# Tuning a minibinder against a fungal thioesterase-family protein

The target is a thioesterase superfamily protein from the fungal order Eurotiales, or possibly one domain of it. Its binding site combines helical surface near the N-terminus and in mid-chain with a short stretch of strand and neighbouring loops.

Target sequence: MASVLTHVQNVWQAQRADSPIYALLLANVTIDDASMGAIRASLQLDKNHTNSKGSLHGTMTACIIDWIAGMVIASYGLTGTGVSTDIHISYLAGAKEGEVLEISGRSMKMGGTLAFVSADITKIKDGESVVVATGLHTKYVRQKCA

Starting minibinder, 78 residues: GPEDVDLFELLNIISAHMEEMGLSEFEDSIRMKIGLGDDFTEEEAAVLRRVLAAMDPEKDREHRARLQQILDEYDRRQ

The two are predicted to dock like this:
């Protein structure tokens, strides 16, 4: 029987192979821990993630929030990652090229066919944890993978 | 006891039975709902009762007991 982490990593590898956006932007992401409904990942920022001033691009932040919710869905043993209906992002602090983002996602209980995923992106600056962004992501689960 | 059952392992066993029964269309919804503690449709509960009946009463005793608990909770919500 595959562990949750092994399953999620397999889903990510297949998804990366089929998604040029994820392949470009998340080539160096690592999934560090996984249990059902909870994923921890990390990403070191490089030039693909930052604007001309070396600052994390808001589009990259959105990509991370979009991605982590799919991995949370996969943590239940699914091979599909659901269909996004809503993504809400609060941009709370910046980050620079070379910094390491810590990414966590967790699911919440819901009724019906919608899964609600909360995401946090943090970094360490001068020995302190700083929240870079938070996200709420709603995914539709009962829909056939299309 | 049944509360000590690895829930991911239970879901894998349930999925295997559903696949044998030609009920793979229910796998995603059932896995998510069991993992989240969410409510089932009548159709989903019926599928799970068929799975429970097919599970080995000796080899899968604890997993069957956990699934029975899940179905008992569904029945209480009705």
């Amino acid at each position: 029987m595959a562990s949750v982490l092994t399953h999620v990593q397999n889903v990510w590898q297949a998804q990366r192979a089929d998604s040029p956006i994820y392949a470009l932007l998340l080539a160096n992401v690592t999934i560090d821990d996984a249990s059902m409904g909870a994923i921890r990942a990390s990403l070191q920022l490089d030039k693909n993630h930052t604007n001309s001033k070396g600052s994390l691009h808001g589009t990259m932040t959105a990509c991370i929030i979009d991605w982590i919710a799919g991995m949370v869905i996969a943590s239940y043993g699914l091979t599909g990652t659901g269909v996004s209906t809503d993504i809400h992002i609060s941009y709370l602090a910046g980050a620079k090229e070379g910094e390491v983002l810590e990414i966590s996602g967790r699911s919440m209980k819901m009724g019906g066919t919608l899964a609600f995923v909360s995401a946090d992106i943090t970094k360490i600056k001068d020995g302190e944890s700083v929240v870079v962004a938070t996200g709420l992501h709603t995914k539709y689960v009962r829909q056939k993978c299309a | 006891g049944p509360e000590d059952v690895d829930l991911f392992e239970l879901l894998n066993i349930i999925s295997a039975h559903m696949e044998e029964m030609g009920l793979s269309e229910f796998e995603d919804s059932i896995r998510m709902k069991i993992g989240l503690g969410d409510d089932f449709t009548e159709e989903e509960a019926a599928v799970l009762r068929r799975v429970l009946a097919a599970m080995d009463p000796e080899k899968d005793r604890e997993h069957r007991a956990r699934l029975q608990q899940i179905l008992d909770e569904y029945d209480r919500r009705q």

At the outset, the binder's first helix lays Leu7, Phe8 and Leu11 against target Met36. Its second helix brings Arg31, Met32 and Leu36 onto the surface around target Tyr76.

All structures here, and every gain, loss or tie in binding, are computed rather than measured. Each variant is made from the best design so far, which we call the parent.

## 1. D28E and M32F

Binder Asp28 rests on target Leu78, while Met32, also in the second helix, lies among target Ile73, Tyr76, Leu78 and Val141. Following these replacements, the binder is predicted to bind less tightly, so the parent stays. No reliable pose emerges. A rigid ring may fit poorly where methionine can bend, but the longer acid could also contribute.

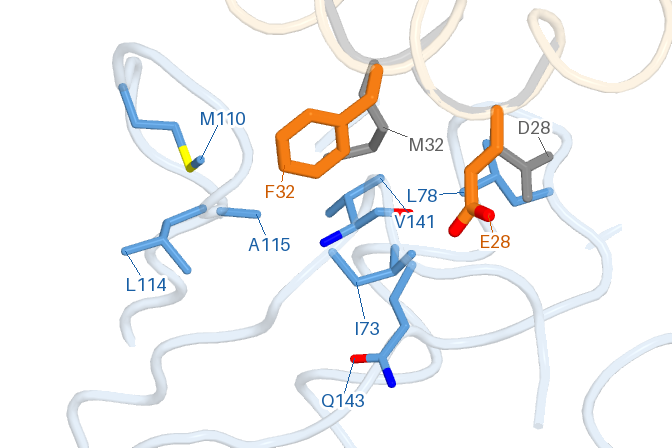
M32F and D28E overlaid on the parent's pose, with old side chains gray, new ones orange, and target residues including Ile73, Leu78 and Val141 blue. Dashes in these pictures mark polar contacts in a single prediction; the discussion ignores those that don't recur across predictions.

## 2. L11F and L36E

Binder Leu11 touches target Met36, and binder Leu36 lies against target Tyr76 and Lys109. The pair is computed to be strongly unfavorable and is dropped. The binder cannot be placed with confidence. Partly burying a carboxylate at position 36 could be costly even near a lysine, as could extra bulk at 11.

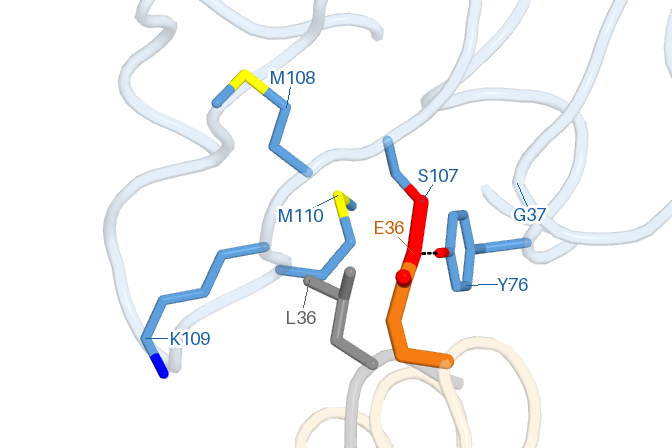
L36E beside target Tyr76, Lys109 and Met110.

## 3. F8W

Phe8, in the binder's first helix, sits among target Ser3, Val4, Met36, Tyr76 and Gly77. Predicted binding improves after this replacement, and the variant becomes the parent. Trp8 keeps those neighbours, reaches target His7 and hydrogen-bonds to the backbone of target Ala2. The indole probably helps by offering both a broader face and an NH donor that phenylalanine lacks.

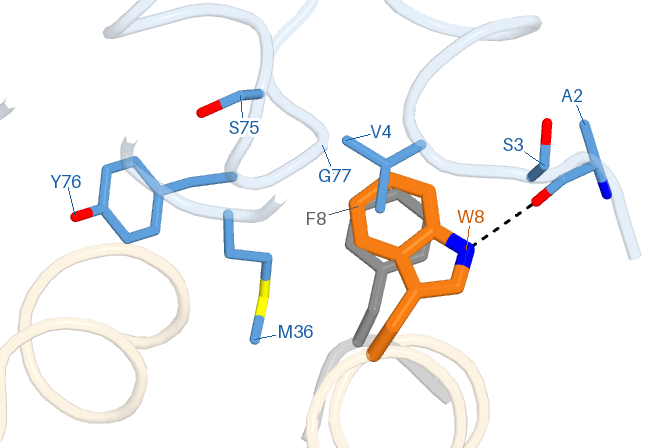
F8W among target Ala2, Val4, Met36 and Tyr76.

## 4. E25R and M32H

In the second helix, binder Glu25 only grazes target Gln143, Lys144 and Cys145. Binder Met32 occupies its hydrophobic patch, which now includes target Met110. We expect this variant to bind far less tightly, and it is discarded. There is no dependable pose, but a polar imidazole seems a poor match for that patch. The charge reversal may add its own cost.

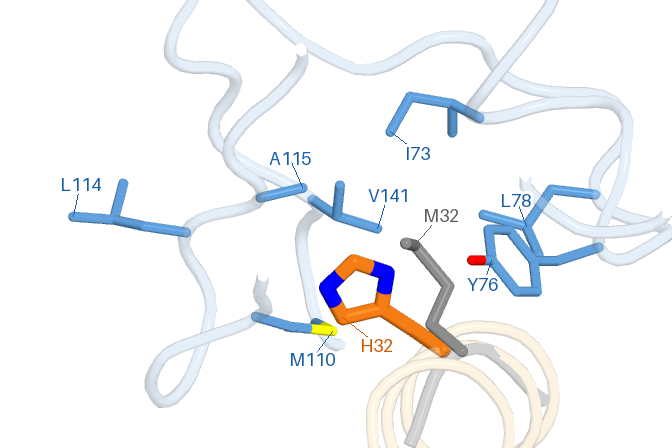
M32H superimposed on the parent's pose near target Ile73, Leu78 and Met110.

## 5. K33H

Binder Lys33 brushes target Met110 and Gly112 from the second helix. The replacement has essentially no predicted effect and is not kept. His33 does form a hydrogen bond to the Gly112 backbone, but at the rim of the interface this may merely replace a bond to water.

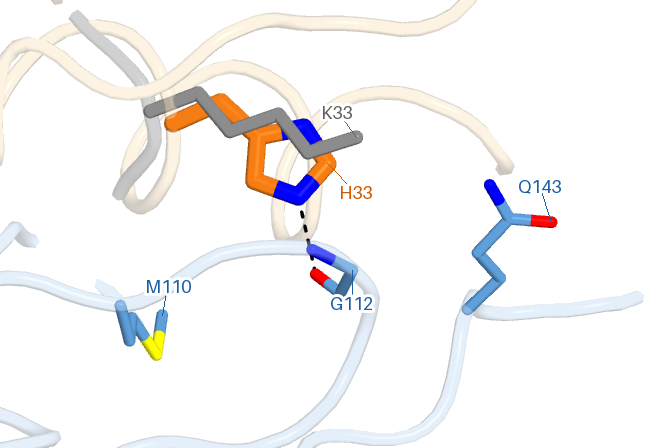
K33H with target Met110, Gly112 and Gln143.

## 6. S29P and D38H

Binder Ser29 just reaches target Gln143. Asp38, in a binder loop, forms a salt bridge with target Lys109 and lies against target Met110, hydrogen-bonding to its backbone. Modelled binding deteriorates sharply, leaving the parent in place. No convincing complex forms. Proline may disrupt the second helix, while histidine gives up the charge that complemented the lysine.

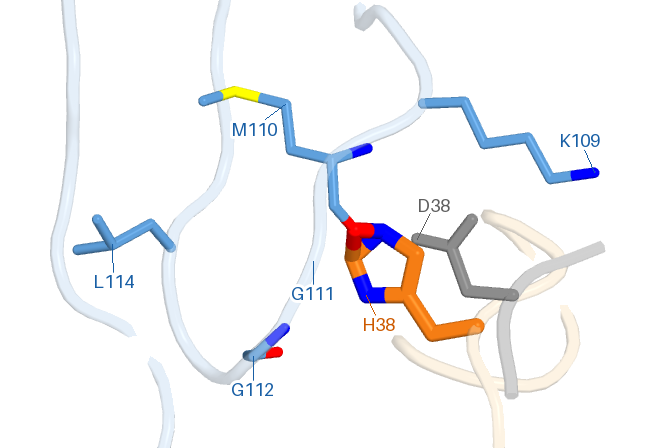
D38H near target Lys109, Met110 and Gly111.

## 7. E25K and R31E

Binder Glu25 is peripheral, whereas binder Arg31 hydrogen-bonds to the backbone of target Tyr76 and lies across Gly77 and Leu78. With both charges reversed, the binder is predicted to hold far less tightly, and neither replacement is retained. The pose is uncertain. Glutamate is shorter than arginine and cannot donate to a backbone carbonyl, which may account for part of the loss.

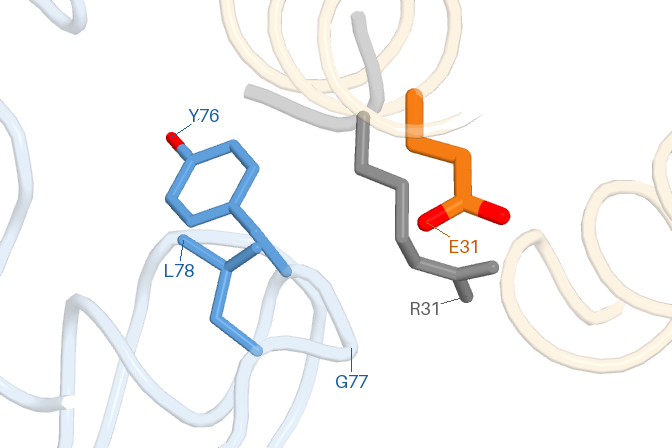
R31E alongside target Tyr76, Gly77 and Leu78.

## 8. W8Y and R31N

Binder Trp8 and Arg31 both hydrogen-bond to the target backbone, at Ala2 and Tyr76 respectively. The prediction for this pair is strongly unfavorable, so the parent stands. Without a trustworthy pose, we can only suspect that tyrosine presents its donor differently and that asparagine falls short of the target.

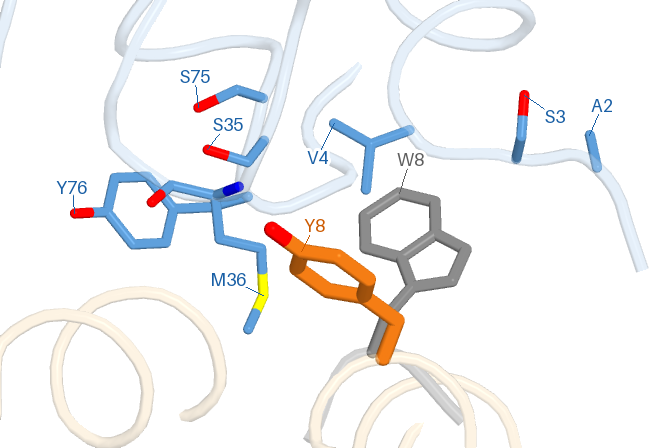
W8Y laid onto the parent's pose among target Ala2, Val4 and Met36.

## 9. E27V and M32I

Binder Glu27, in the second helix, makes no lasting target contact, while Met32 touches target Ile73, Tyr76, Leu78, Met110 and Val141. Computed binding remains comparable, and the parent is unchanged. Val27 also stays clear of the target, and Ile32 keeps Tyr76, Leu78 and Val141. The patch apparently accepts a shorter, branched aliphatic side chain.

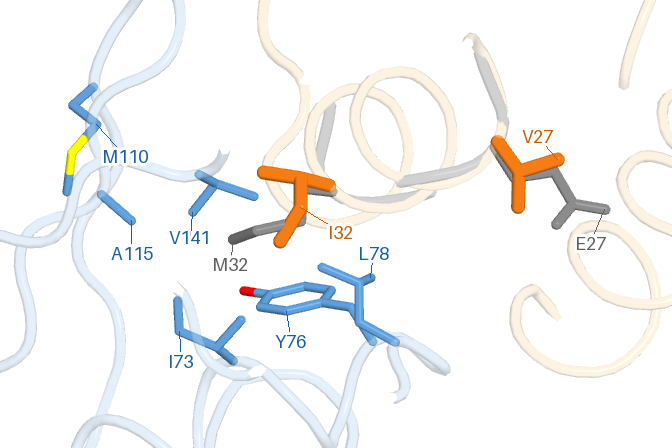
M32I and E27V, with target Tyr76, Leu78 and Val141.

## 10. W8V

Binder Trp8 bridges the target's N-terminal segment, Met36 and Tyr76. Following this single replacement, binding is expected to be much weaker, so tryptophan stays. The variant finds no well-defined pose. Valine is probably too small to span these surfaces, and its side chain offers no hydrogen bond.

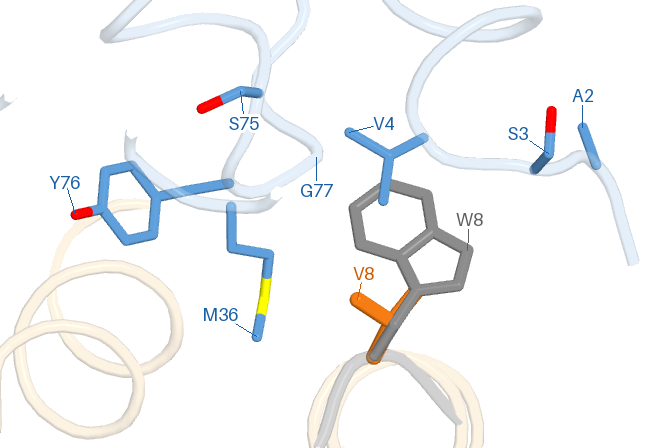
W8V overlaid on the parent's pose beside target Ala2, Met36 and Tyr76.

## 11. E9F and G35D

Binder Glu9, in the first helix, skims target Met1, and binder Gly35, in the second, skims target Tyr76. The combination is modelled as highly unfavorable and is set aside. No pose is reliable. Aspartate may push charge into a space that only had to accommodate glycine, although we cannot separate its effect from that of Phe9.

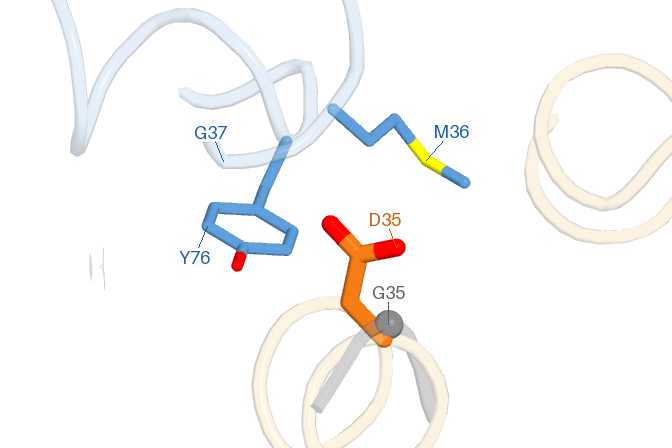
G35D placed on the parent's pose near target Met36, Gly37 and Tyr76.

## 12. E9D and L11A

These replacements shorten two first-helix residues: Glu9, at the fringe of target Met1, and Leu11, against target Met36. Predicted binding deteriorates greatly, and the variant is dropped. Its placement is unresolved. Lost packing at 11 or aspartate's weaker helix preference at 9 could be involved.

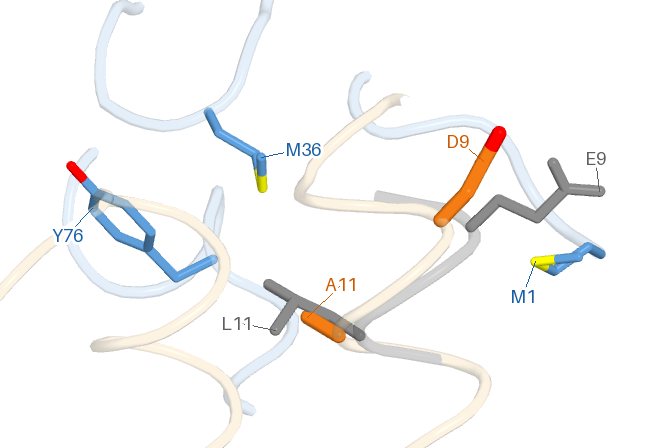
L11A and E9D on the parent's pose, with target Met1, Met36 and Tyr76.

## 13. L11T and E42P

Binder Leu11 leans on target Met36, while Glu42, in the binder's third helix, has no regular target partner. This variant is predicted to bind more tightly, and both replacements carry forward. Thr11 scarcely meets Met36, binder Leu7 loses its contact there, and Pro42 stays off the interface. The contacts do not explain the gain, but they argue against lost leucine packing as the whole story in variant 12.

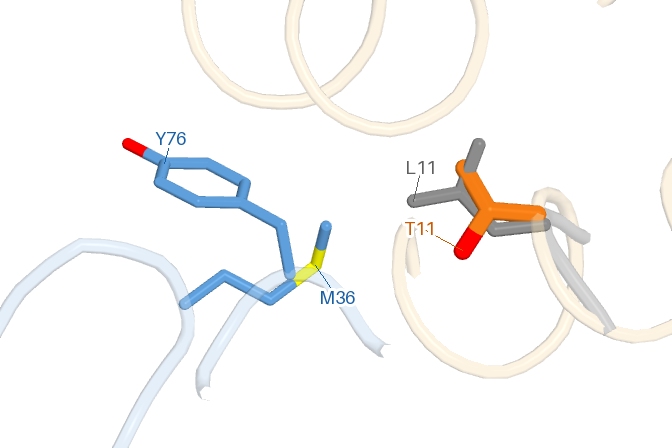
L11T next to target Met36 and Tyr76.

## 14. W8F and M32F

Binder Trp8 supplies the hydrogen bond to target Ala2, and binder Met32 covers the patch around target Leu78. Two phenylalanines are computed to be very unfavorable, and the parent is kept. Both rings retain their predecessors' packing partners, but the Ala2 bond disappears and the binder shifts. Binder Leu36 loses target Tyr76, and binder Asp38 no longer rests against target Met110. The missing donor and the bulk at 32 may both matter.

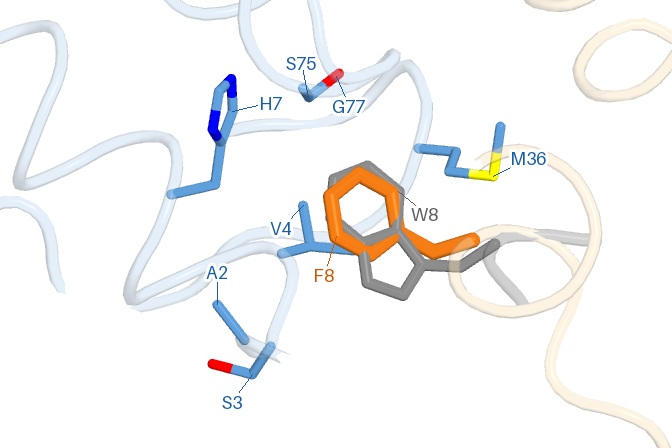
W8F among target Ala2, Val4, His7 and Met36.

## 15. M32I and L36Y

Binder Met32 still occupies its patch, and Leu36, one turn along, touches target Tyr76, Ser107 and Met110. Modelled binding improves after these replacements, giving a new parent. Ile32 contacts target Tyr76, Leu78, Met110 and Gly111. Tyr36 lies against target Tyr76, Met108, Lys109 and Met110, and hydrogen-bonds to the Met108 backbone.

Meanwhile, binder Arg31 loses its backbone hydrogen bond and binder Asp38 its packing on Met110. Tyrosine plausibly suits the strand by combining a flat ring with a hydroxyl. Variant 9 hints that Ile32 is neutral, but it had a different background, so the credit belongs to the pair.

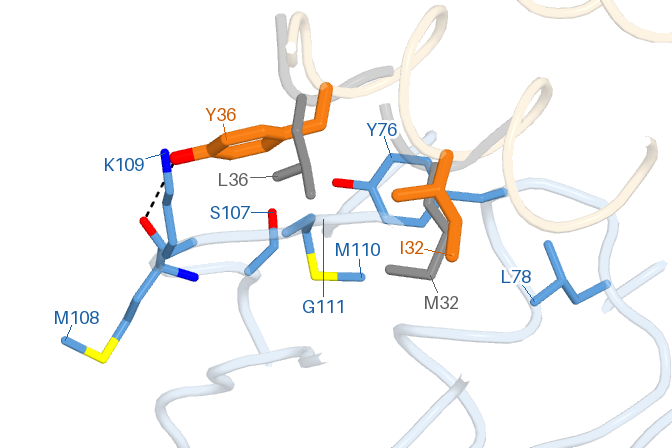
M32I and L36Y with target Tyr76, Leu78, Met108 and Met110.

## 16. I32F

Binder Ile32 sits against target Tyr76, Leu78, Met110 and Gly111. With phenylalanine there, the binder is expected to bind far less tightly, so isoleucine remains. Phe32 exchanges Gly111 for target Val141, which hardly explains so large a loss. Taken with the other rings tried here, this isolated replacement suggests a mismatch of shape.

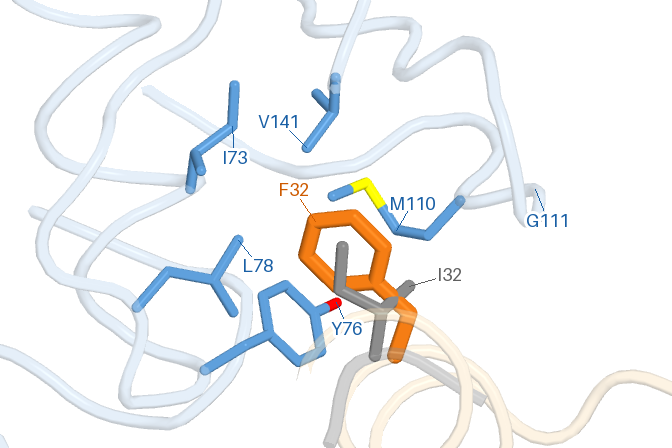
I32F among target Tyr76, Leu78, Met110 and Val141.

## 17. M18L

Binder Met18 lies in the first helix and has no persistent contact with the target. The replacement is predicted to be strongly unfavorable and is not adopted. Leu18 stays off the target too, yet binder Arg31, Ile32 and Tyr36 lose target Leu78, Gly111 and Tyr76 respectively. Altered packing within the binder may reposition its second helix.

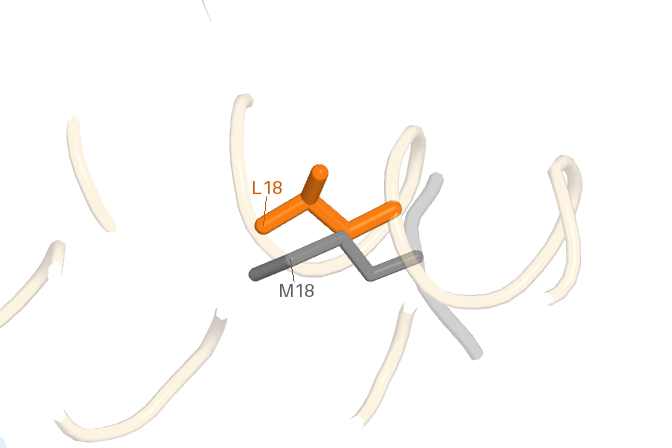
M18L in the binder, with no target residue near enough to draw.

## What this target wants from a binder

The best design is variant 15, carrying F8W, L11T, M32I, L36Y and E42P. Its predicted binding is far better than that of the starting design, and its interface is modelled with confidence.

Final sequence: GPEDVDLWELTNIISAHMEEMGLSEFEDSIRIKIGYGDDFTPEEAAVLRRVLAAMDPEKDREHRARLQQILDEYDRRQ

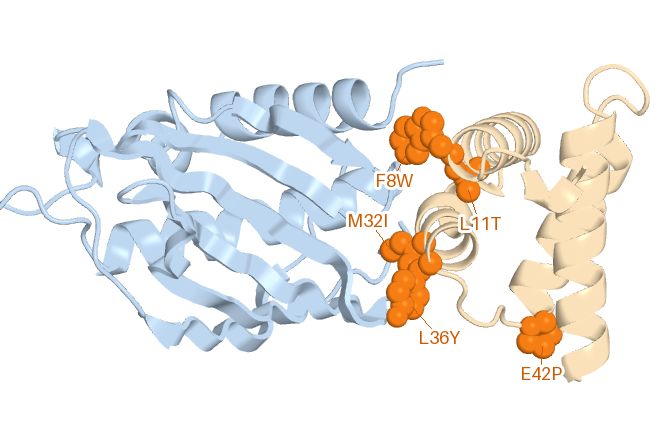
The final complex, with the target pale blue, the binder pale orange and side chains that differ from the start as orange spheres.

The predictions favor three binder side chains gathered around target Tyr76. Position 8 prefers tryptophan, which covers a broad surface and bonds to the backbone of target Ala2. Position 32 prefers a hydrophobic side chain without a ring, either methionine or isoleucine. Position 36, paired with Ile32, does well with a tyrosine that reaches the backbone of target Met108. Around these, binder Asp28 and Arg31 cover target Leu78, while binder Glu9 and Asn12 meet target Met1.

The clearest predicted liabilities in the binder are valine at 8, phenylalanine at 32 and leucine at 18, even though that last position is off the interface. Proline at 29, histidine at 32 or 38, acids at 35 or 36, and loss of Arg31 also look risky, but each was tried only alongside another replacement.